The starting design is a 79-residue minibinder that sets an N-terminal loop and two helices against a helical face of its target, a STAS/SEC14 domain-containing protein from Pseudomonadota. The structures and binding effects described here are all computed, and none has been measured in a laboratory.

Target sequence: MFEANVYNDGTLIVGRITGVVEPQSFINGIFWQIDSRNVGEVKDGFAQLYYDTDIEEIKVTEEDVRRIAEINSGIGINIGRFRTALVISHPEILSLAKLHQQLAQELGQEVELFETLDEGFAWLGCVNPEPERISL

Starting binder sequence: SKIFTDEVRKKVAKYLLNVVKNPKSPKELKQVFYVLKNLAYDKGGGYDIKEISELIKKAIKGDKEAIEELIKILEELLE

The predicted pose of the binder on its target:
Amino acid sequence: MFEANVYNDGTLIVGRITGVVEPQSFINGIFWQIDSRNVGEVKDGFAQLYYDTDIEEIKVTEEDVRRIAEINSGIGINIGRFRTALVISHPEILSLAKLHQQLAQELGQEVELFETLDEGFAWLGCVNPEPERISL
Amino acid sequence: SKIFTDEVRKKVAKYLLNVVKNPKSPKELKQVFYVLKNLAYDKGGGYDIKEISELIKKAIKGDKEAIEELIKILEELLE
């Protein structure tokens, strides 16, 4: 499951990865971001943070990550420049997140991994907008 | 593995169809290739990725027959 919420008047997206992790969820997220930007709910150049908690099963492969990166490169020009903080603790998801980071950096995107939510938000230049909900 | 649900595949194919019919730049048409490649891959072995790549190259140069064939492929993916 992948859930995303918008904060700070459309300048921050926080996504939570839980339960059964499927590649379809990330594709849905990409097109949700395009739609949200088109209607003004999300601003160009937004910051985003993704974190994992309560993982049950991982159905995403390295091949899926490469395919998602190809799709994102094809659409990325319409989303604008942004920073992505990844706060990933599950070892198998961390391996996939490092691959994502490598592929995104090759496209000129800023993707960084952090051990804590506070470090990730600080790097994005903001504070945790909802500490009671956004927690490990 | 399959990365599109049927619902998302149709939504994405409709988005790409609009791009192909009303491209804002050659770069936008190159971007269609990367998404279309992955839609075709999920649909199975009925599409030749090398052929799709060549159609995109021709469409960037303004080849109207290539554009019409890309539209046909995208319309099939909407089904």
């Amino acid at each position: 499951m992948f859930e995303a919420n918008v904060y700070n008047d459309g300048t921050l997206i926080v996504g939570r990865i839980t339960g059964v992790v499927e590649p379809q969820s990330f594709i849905n997220g990409i097109f949700w971001q395009i739609d949200s930007r088109n209607v003004g709910e999300v601003k160009d150049g937004f910051a985003q943070l993704y974190y994992d908690t309560d993982i049950e099963e991982i159905k995403v492969t390295e091949e899926d990550v490469r395919r998602i990166a190809e799709i994102n490169s094809g659409i990325g020009i319409n989303i604008g420049r942004f920073r992505t903080a990844l706060v990933i603790s599950h070892p198998e998801i961390l391996s996939l997140a490092k691959l994502h980071q490598q592929l995104a950096q090759e496209l000129g995107q800023e993707v960084e991994l952090f051990e804590t939510l506070d470090e990730g938000f600080a790097w994005l230049g903001c504070v945790n907008p909802e500490p009671e909900r956004i927690s490990l | 593995s399959k990365i599109f649900t049927d619902e998302v595949r149709k939504k994405v194919a409709k988005y790409l169809l609009n791009v192909v019919k009303n491209p804002k730049s050659p770069k936008e048409l190159k971007q269609v290739f990367y998404v279309l490649k992955n839609l075709a891959y999920d649909k199975g072995g009925g599409y030749d990725i090398k052929e799709i790549s060549e159609l995109i190259k021709k469409a960037i140069k303004g080849d109207k027959e290539a554009i019409e064939e890309l539209i046909k492929i995208l319309e099939e993916l909407l089904e």

In the binder's loop, I3 and F4 rest against target I27, with I3 also reaching target P23, D64 and R67, and F4 reaching target I71. On helix 1, V12 and Y15 meet target F31, while K11 forms a salt bridge with target D35. On helix 2, Q31 and V35 lie against target G74 and I75, respectively. Further along, binder K37, N38, Y41 and D42 make polar contacts with the target's E63, R67 and E70.

Every mutation is in the binder. Each trial is built on and compared with the baseline, the best design up to that point.

## Trial 1

What happens when D42W puts a tryptophan on helix 2?

The design ranks far worse. Binder D42 forms a salt bridge with target R67, whereas the variant cannot be placed on the target with confidence. Tryptophan removes the negative charge and adds a bulky ring, and either change could be responsible.

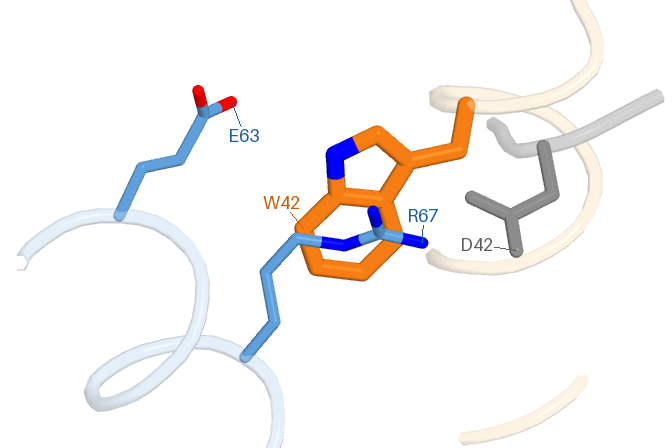
D42W is overlaid on the earlier pose near target E63 and R67, with the old side chain gray, the new one orange and target residues blue. These views use one predicted model apiece and draw its polar contacts as dashes; only those that persist from model to model count as bonds in the text.

## Trial 2

How does F4Y, which adds a hydroxyl to a ring in the loop, fare?

It ranks far worse. Binder F4 sits against target I27 and I71, and with tyrosine the predicted binding mode becomes uncertain. Those isoleucine side chains offer no hydrogen-bond partner, so the hydroxyl may be costly to bury or may simply not fit.

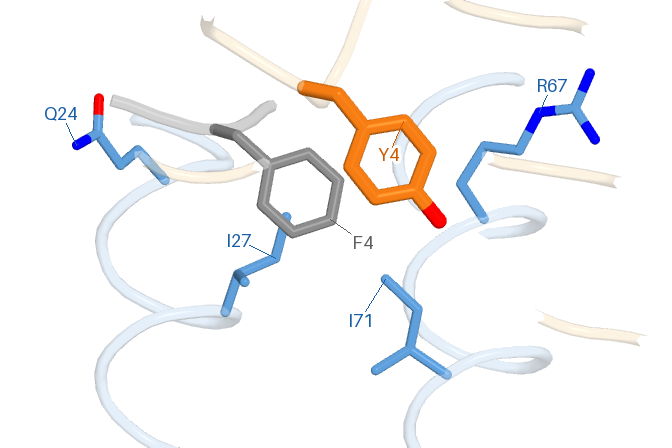
F4Y is shown with target Q24, I27, R67 and I71.

## Trial 3

Where does K37R, a swap of positive side chains on helix 2, leave the design?

The variant ranks worse. Binder K37 pairs with target E70, and although arginine could in principle do the same, no reliable complex emerges. Its broader, flatter tip may suit the site less well, but the contacts do not establish a cause.

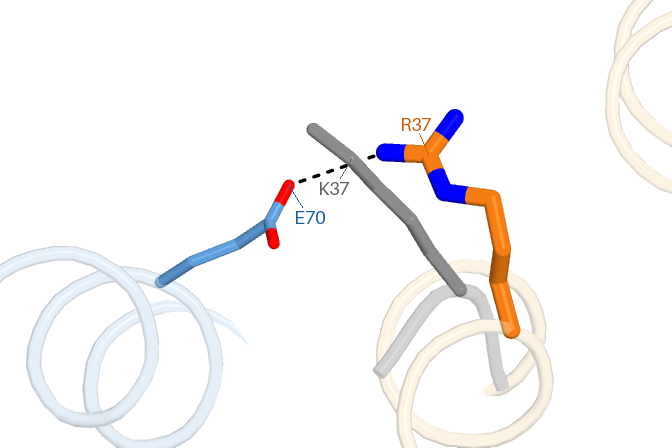
K37R appears beside target E70.

## Trial 4

What is the effect of removing a hydroxyl from helix 1 with Y15F?

The ranking hardly moves, and the baseline stays. Binder Y15 contacts target F31; phenylalanine keeps that contact and adds target I34. Elsewhere, binder Y41 loses its hydrogen bond to target E63. The hydroxyl at position 15 appears dispensable on this hydrophobic patch.

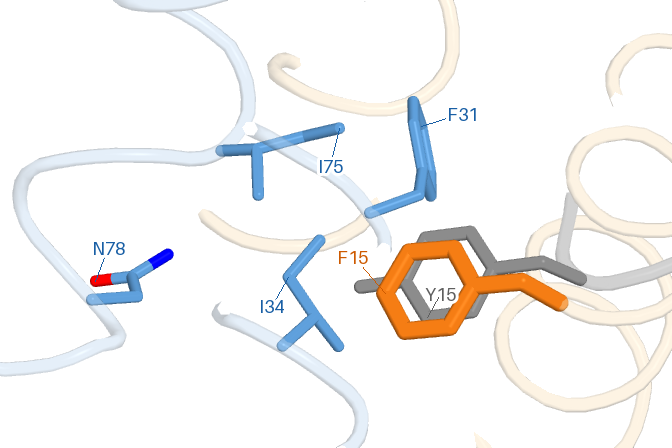
Y15F is shown with target F31, I34, I75 and N78.

## Trial 5

How does K11H+Q31L+N38Y+Y41N compare with the baseline?

Together these mutations rank far worse, and the binder's position is left in doubt. In the baseline, binder K11 pairs with target D35, binder Q31 touches target G74, and binder Y41 hydrogen bonds to target E63. Binder N38 hydrogen bonds to target R67 and E70 while resting against target I71. A large tyrosine could disrupt that compact network, but no single mutation can be blamed.

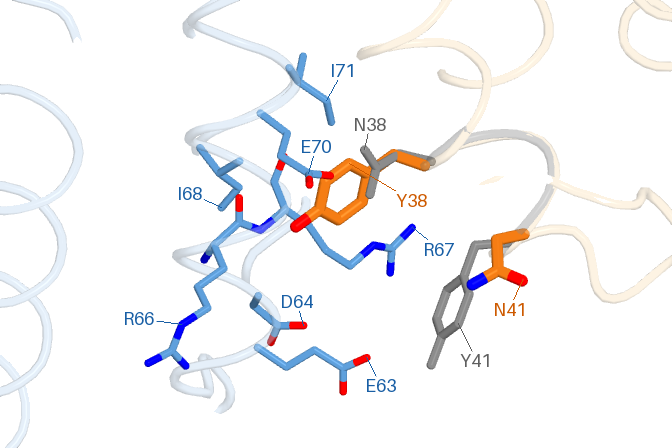
N38Y and Y41N are overlaid on the earlier pose near target E63, R67, E70 and I71.

## Trial 6

What follows from I3T in the loop?

A far worse ranking follows. Binder I3 nestles among target P23, I27, D64 and R67, and the threonine variant has no dependable placement. Threonine is branched like isoleucine but smaller and more polar, which suggests that the site needs more hydrocarbon surface.

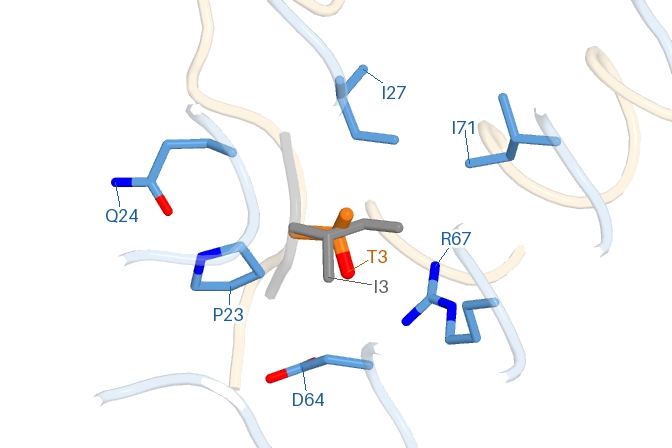
I3T is shown with target P23, I27, D64 and R67.

## Trial 7

What does the larger ring of F4W do?

It ranks far worse than phenylalanine. The fit of binder F4 against target I27 and I71 gives way to an uncertain complex. Tryptophan is still aromatic, so aromatic character alone seems insufficient, and shape probably matters too.

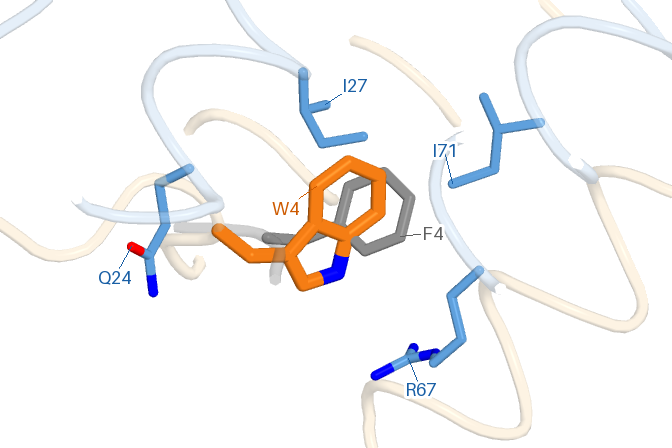
F4W is overlaid on the earlier pose near target I27, R67 and I71.

## Trial 8

How does the design respond to F4N?

This variant also ranks far worse, with no trustworthy arrangement of the two proteins. Asparagine offers a short polar amide where the binder's ring covers target I27 and I71, probably a poor match in both size and chemistry.

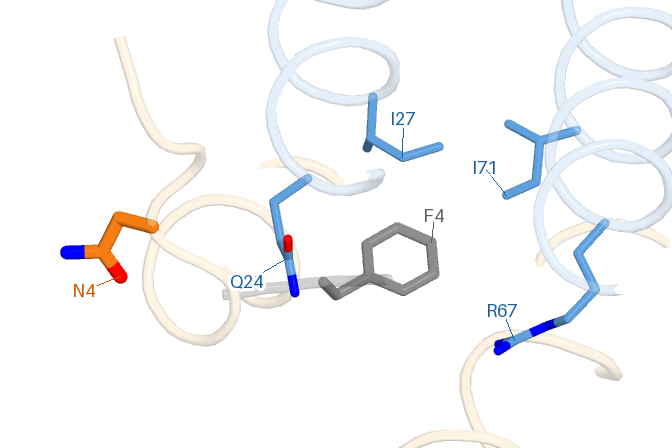
F4N is overlaid on the earlier pose near target Q24, I27 and I71.

## Trial 9

What comes of trimming the same side chain with F4A?

Alanine ranks far worse too, and the binding mode is again unresolved. A methyl group is nonpolar but unlikely to span target I27 and I71. Taken together, the substitutions at binder position 4 suggest a need for phenylalanine's particular size and nonpolar ring.

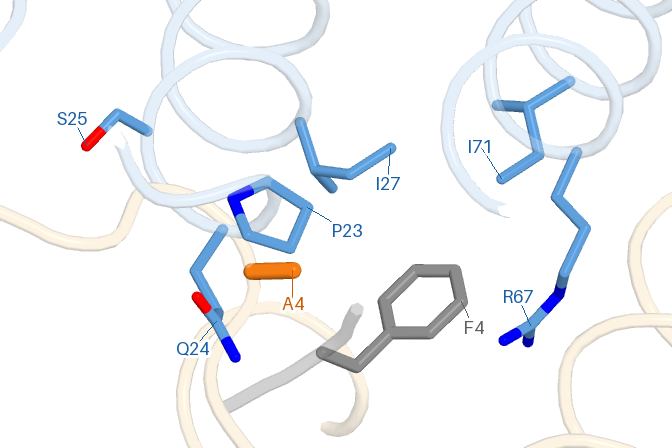
F4A is overlaid on the earlier pose near target P23, I27 and I71.

## Trial 10

What happens when Q31G removes a side chain from helix 2?

The design ranks better, and Q31G enters the baseline. Binder Q31 lies against target G74, whereas glycine only grazes target G74 and N78. Its neighbors gain contacts: binder E28 with target N78, binder Y34 with target L107, and binder V35 with target G74. In the loop, binder I3 loses target D64 and binder T5 loses target Q24.

Glycine usually destabilizes a helix, but here it may let helix 2 settle closer to the target around G74, itself a residue without a side chain.

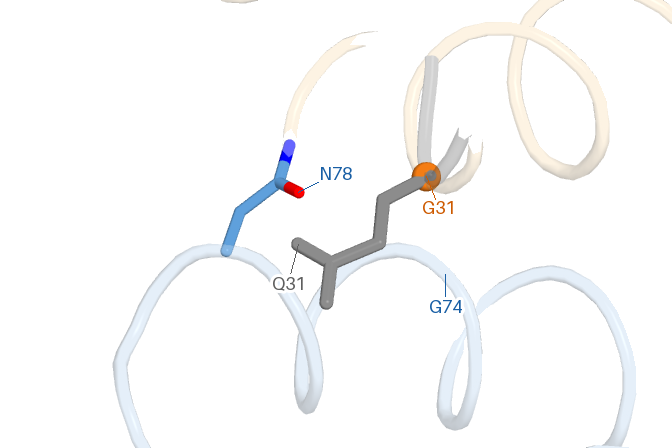
Q31G is shown with target G74 and N78, the old binder overlaid on the new pose.

## Trial 11

How does V12F on helix 1 affect the ranking?

The variant ranks far better and becomes the baseline. Binder V12 reaches only target F31 in the starting design, while phenylalanine contacts target I27, I30, F31, I34 and I75. The ring appears to fill a hydrophobic hollow between two target helices that valine is too short to occupy. Shielding that surface from water would account for the predicted gain.

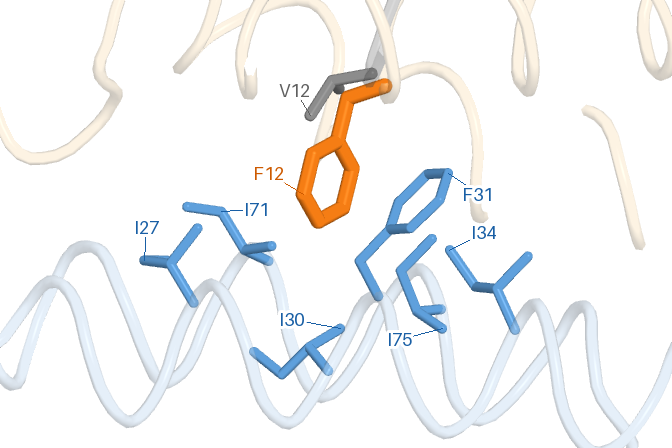
V12F is shown among target I27, I30, F31, I34, I71 and I75.

## Trial 12

Where does K2A+F4W+F12L+N38L rank?

It ranks far worse. Binder L12 touches target F31 and I71, giving up most of phenylalanine's reach. Binder L38 lies against target E70 and I71 but lacks asparagine's hydrogen bonds. Binder W4 keeps target I71 and trades target I27 for R67, while binder A2 loses lysine's faint contact with the target. Binder K24 also comes near the like-charged target R37. Any of these changes could contribute, and the trial does not separate them.

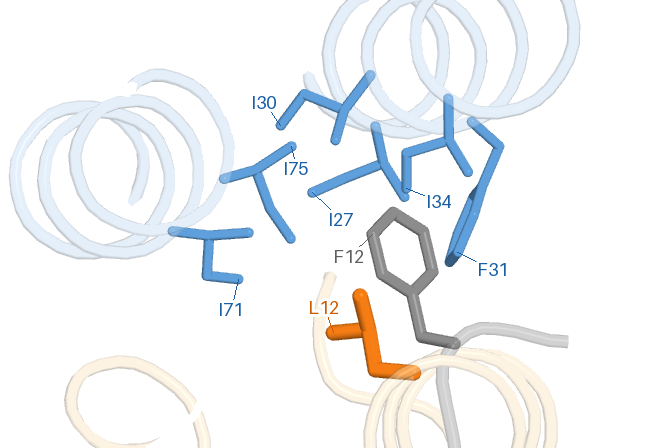
F12L is shown among target I27, I30, F31, I34, I71 and I75.

## Trial 13

What does exchanging isomers with I3L do to the loop?

The design ranks about the same, so I3 stays. Leucine keeps isoleucine's contacts with target I27 and R67 and adds target P23, while binder S1 gains hydrogen bonds to target D64. These additions bring no clear benefit, but the site seems to accept either branching pattern in a hydrophobic side chain of this size.

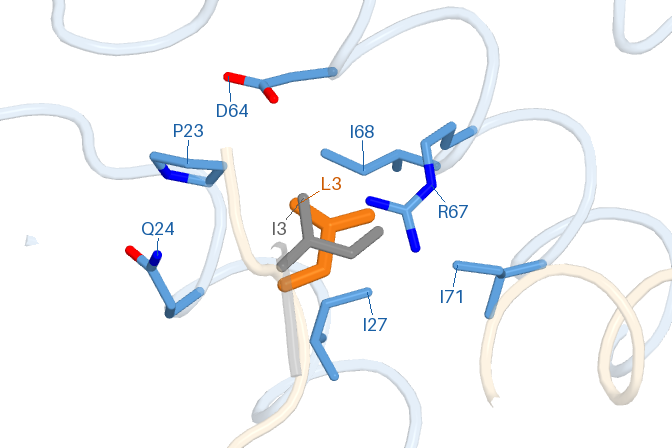
I3L is shown with target P23, I27, D64 and R67.

## Trial 14

How does a negative charge from I3E fare?

Glutamate ranks far worse, and the complex can no longer be modelled with confidence. Binder I3 rests against target I27 and R67. Although that arginine might seem a good partner, the acid would also lie near hydrophobic target I27 and acidic target D64. As with threonine, the loss of nonpolar surface is a plausible cause.

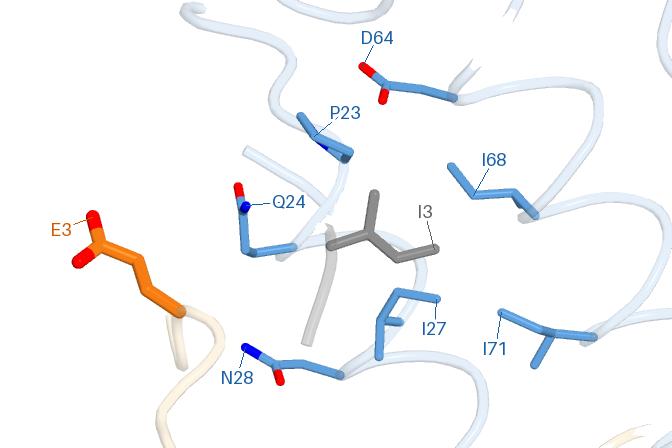
I3E is overlaid on the earlier pose near target P23, I27 and D64.

## Trial 15

What is the result of Y34L on helix 2?

The ranking is essentially unchanged, and the baseline keeps Y34. Tyrosine touches target E70, G74 and L107, while leucine retains target G74 and L107. Nonpolar contact with these seems sufficient, with no evident need for the ring or its hydroxyl.

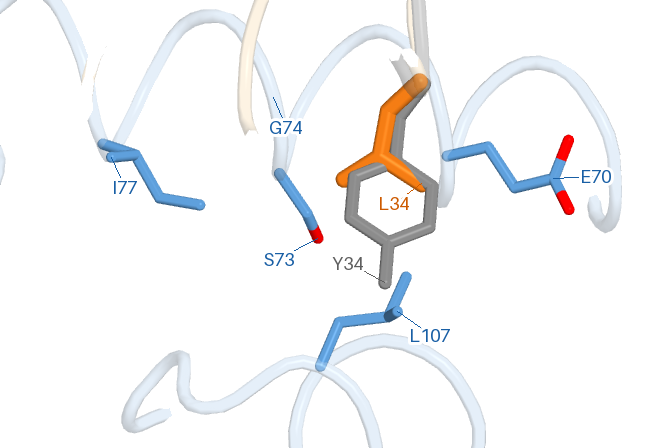
Y34L is shown with target E70, G74 and L107.

## Trial 16

What does K11V+F12V+Y15I+V32D do to the design?

The combination ranks far worse, and the binder shifts on the target. Binder V12 only brushes target I77, abandoning the hollow that phenylalanine fills. Binder V11 keeps lysine's contact with target F31, and binder I15 keeps target I34 but exchanges target I75 for G76.

Binder position 32 goes from grazing target N78 to hydrogen bonding with the backbone of target I75 and G76. Meanwhile, binder E28, Y34 and V35 each lose a contact. Losing F12 is a likely contributor given trial 11, though it is not isolated here.

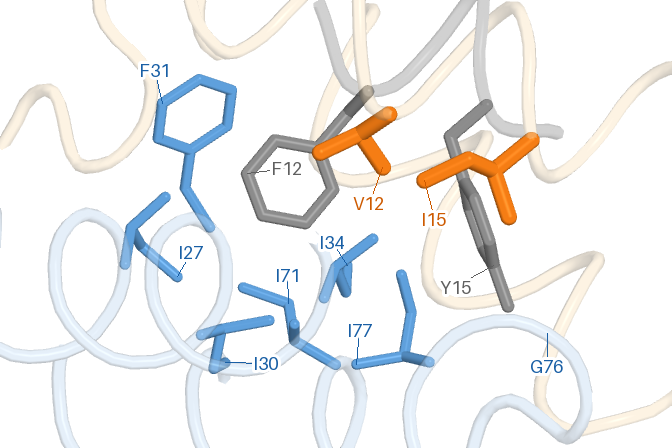
F12V and Y15I are shown with target I27, F31, I34, G76 and I77.

## Trial 17

How does K2P+Y15F+E28Q+Y41I fare against the baseline?

This set ranks better and is carried forward whole. Binder F15 keeps tyrosine's contacts with target I34 and I75 and adds target N78 and I79, while binder V19 also reaches target N78. Binder Q28 preserves glutamate's contact and backbone hydrogen bond with target N78. Binder P2, like lysine, only skims target Q24 and R67, and binder I41 has less contact with target R67 than tyrosine does.

Broader coverage around target N78 may explain the gain. However, Y15F alone makes little difference on the earlier baseline of trial 4, so the credit belongs to the group.

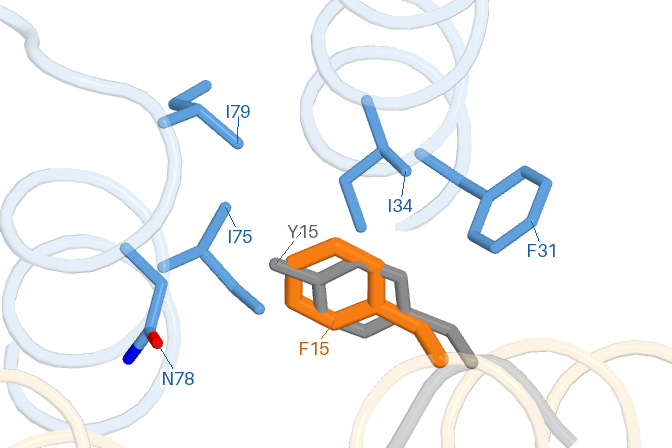
Y15F is shown with target F31, I34, I75, N78 and I79.

## Trial 18

What happens when V35I adds a carbon on helix 2?

The design ranks worse, so V35 remains. Both side chains contact target I71, G74 and I75, but their surroundings differ. Binder F12 gains target I71 and loses target I27, and binder F15 loses target I75. New contacts from binder T5 to target Q24 and binder Y34 to target G74 do not compensate. The extra bulk may crowd the interface and nudge helix 1's rings out of place.

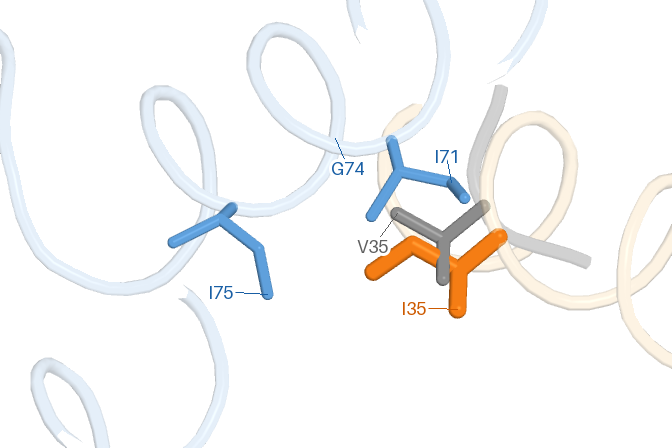
V35I is shown with target I71, G74 and I75.

## The resulting design

The best design overall comes from trial 17 and carries K2P+V12F+Y15F+E28Q+Q31G+Y41I. It ranks far better than the start, and its interface is predicted with confidence.

Final binder sequence: SPIFTDEVRKKFAKFLLNVVKNPKSPKQLKGVFYVLKNLAIDKGGGYDIKEISELIKKAIKGDKEAIEELIKILEELLE

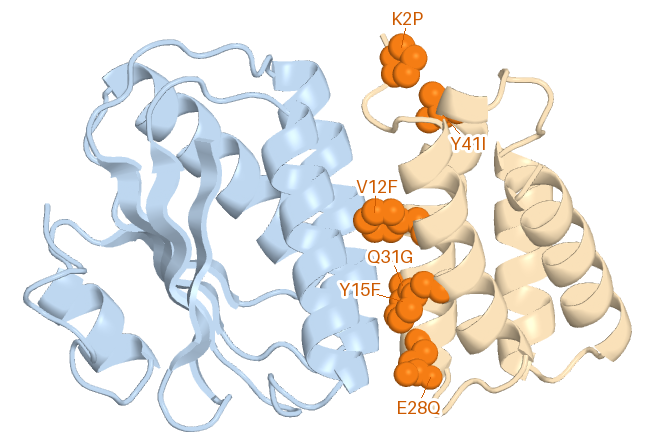
The final complex shows the target in pale blue and the binder in pale orange, with side chains that differ from the start as orange spheres.

## What the target wants

The predictions favor a closely fitted hydrophobic core. Binder F12 fills the hollow formed by target I27, I30, F31, I34 and I75, and binder F4 covers target I27 and I71. Binder position 3 takes isoleucine or leucine, and position 15 takes phenylalanine or tyrosine. Facing target G74, the binder does best with small residues, G31 and V35, while tyrosine or leucine serves at position 34.

Beside this core, the predictions favor keeping the binder's polar partners for the target's charges: K37 for target E70, D42 for target R67, and N38 for both, although N38 is never changed alone. They weigh against polar residues at binder position 3, every tested replacement of F4, a smaller side chain at 12, and extra bulk at 35. Tryptophan at 42 is also disfavored, as is arginine at 37 despite its matching charge.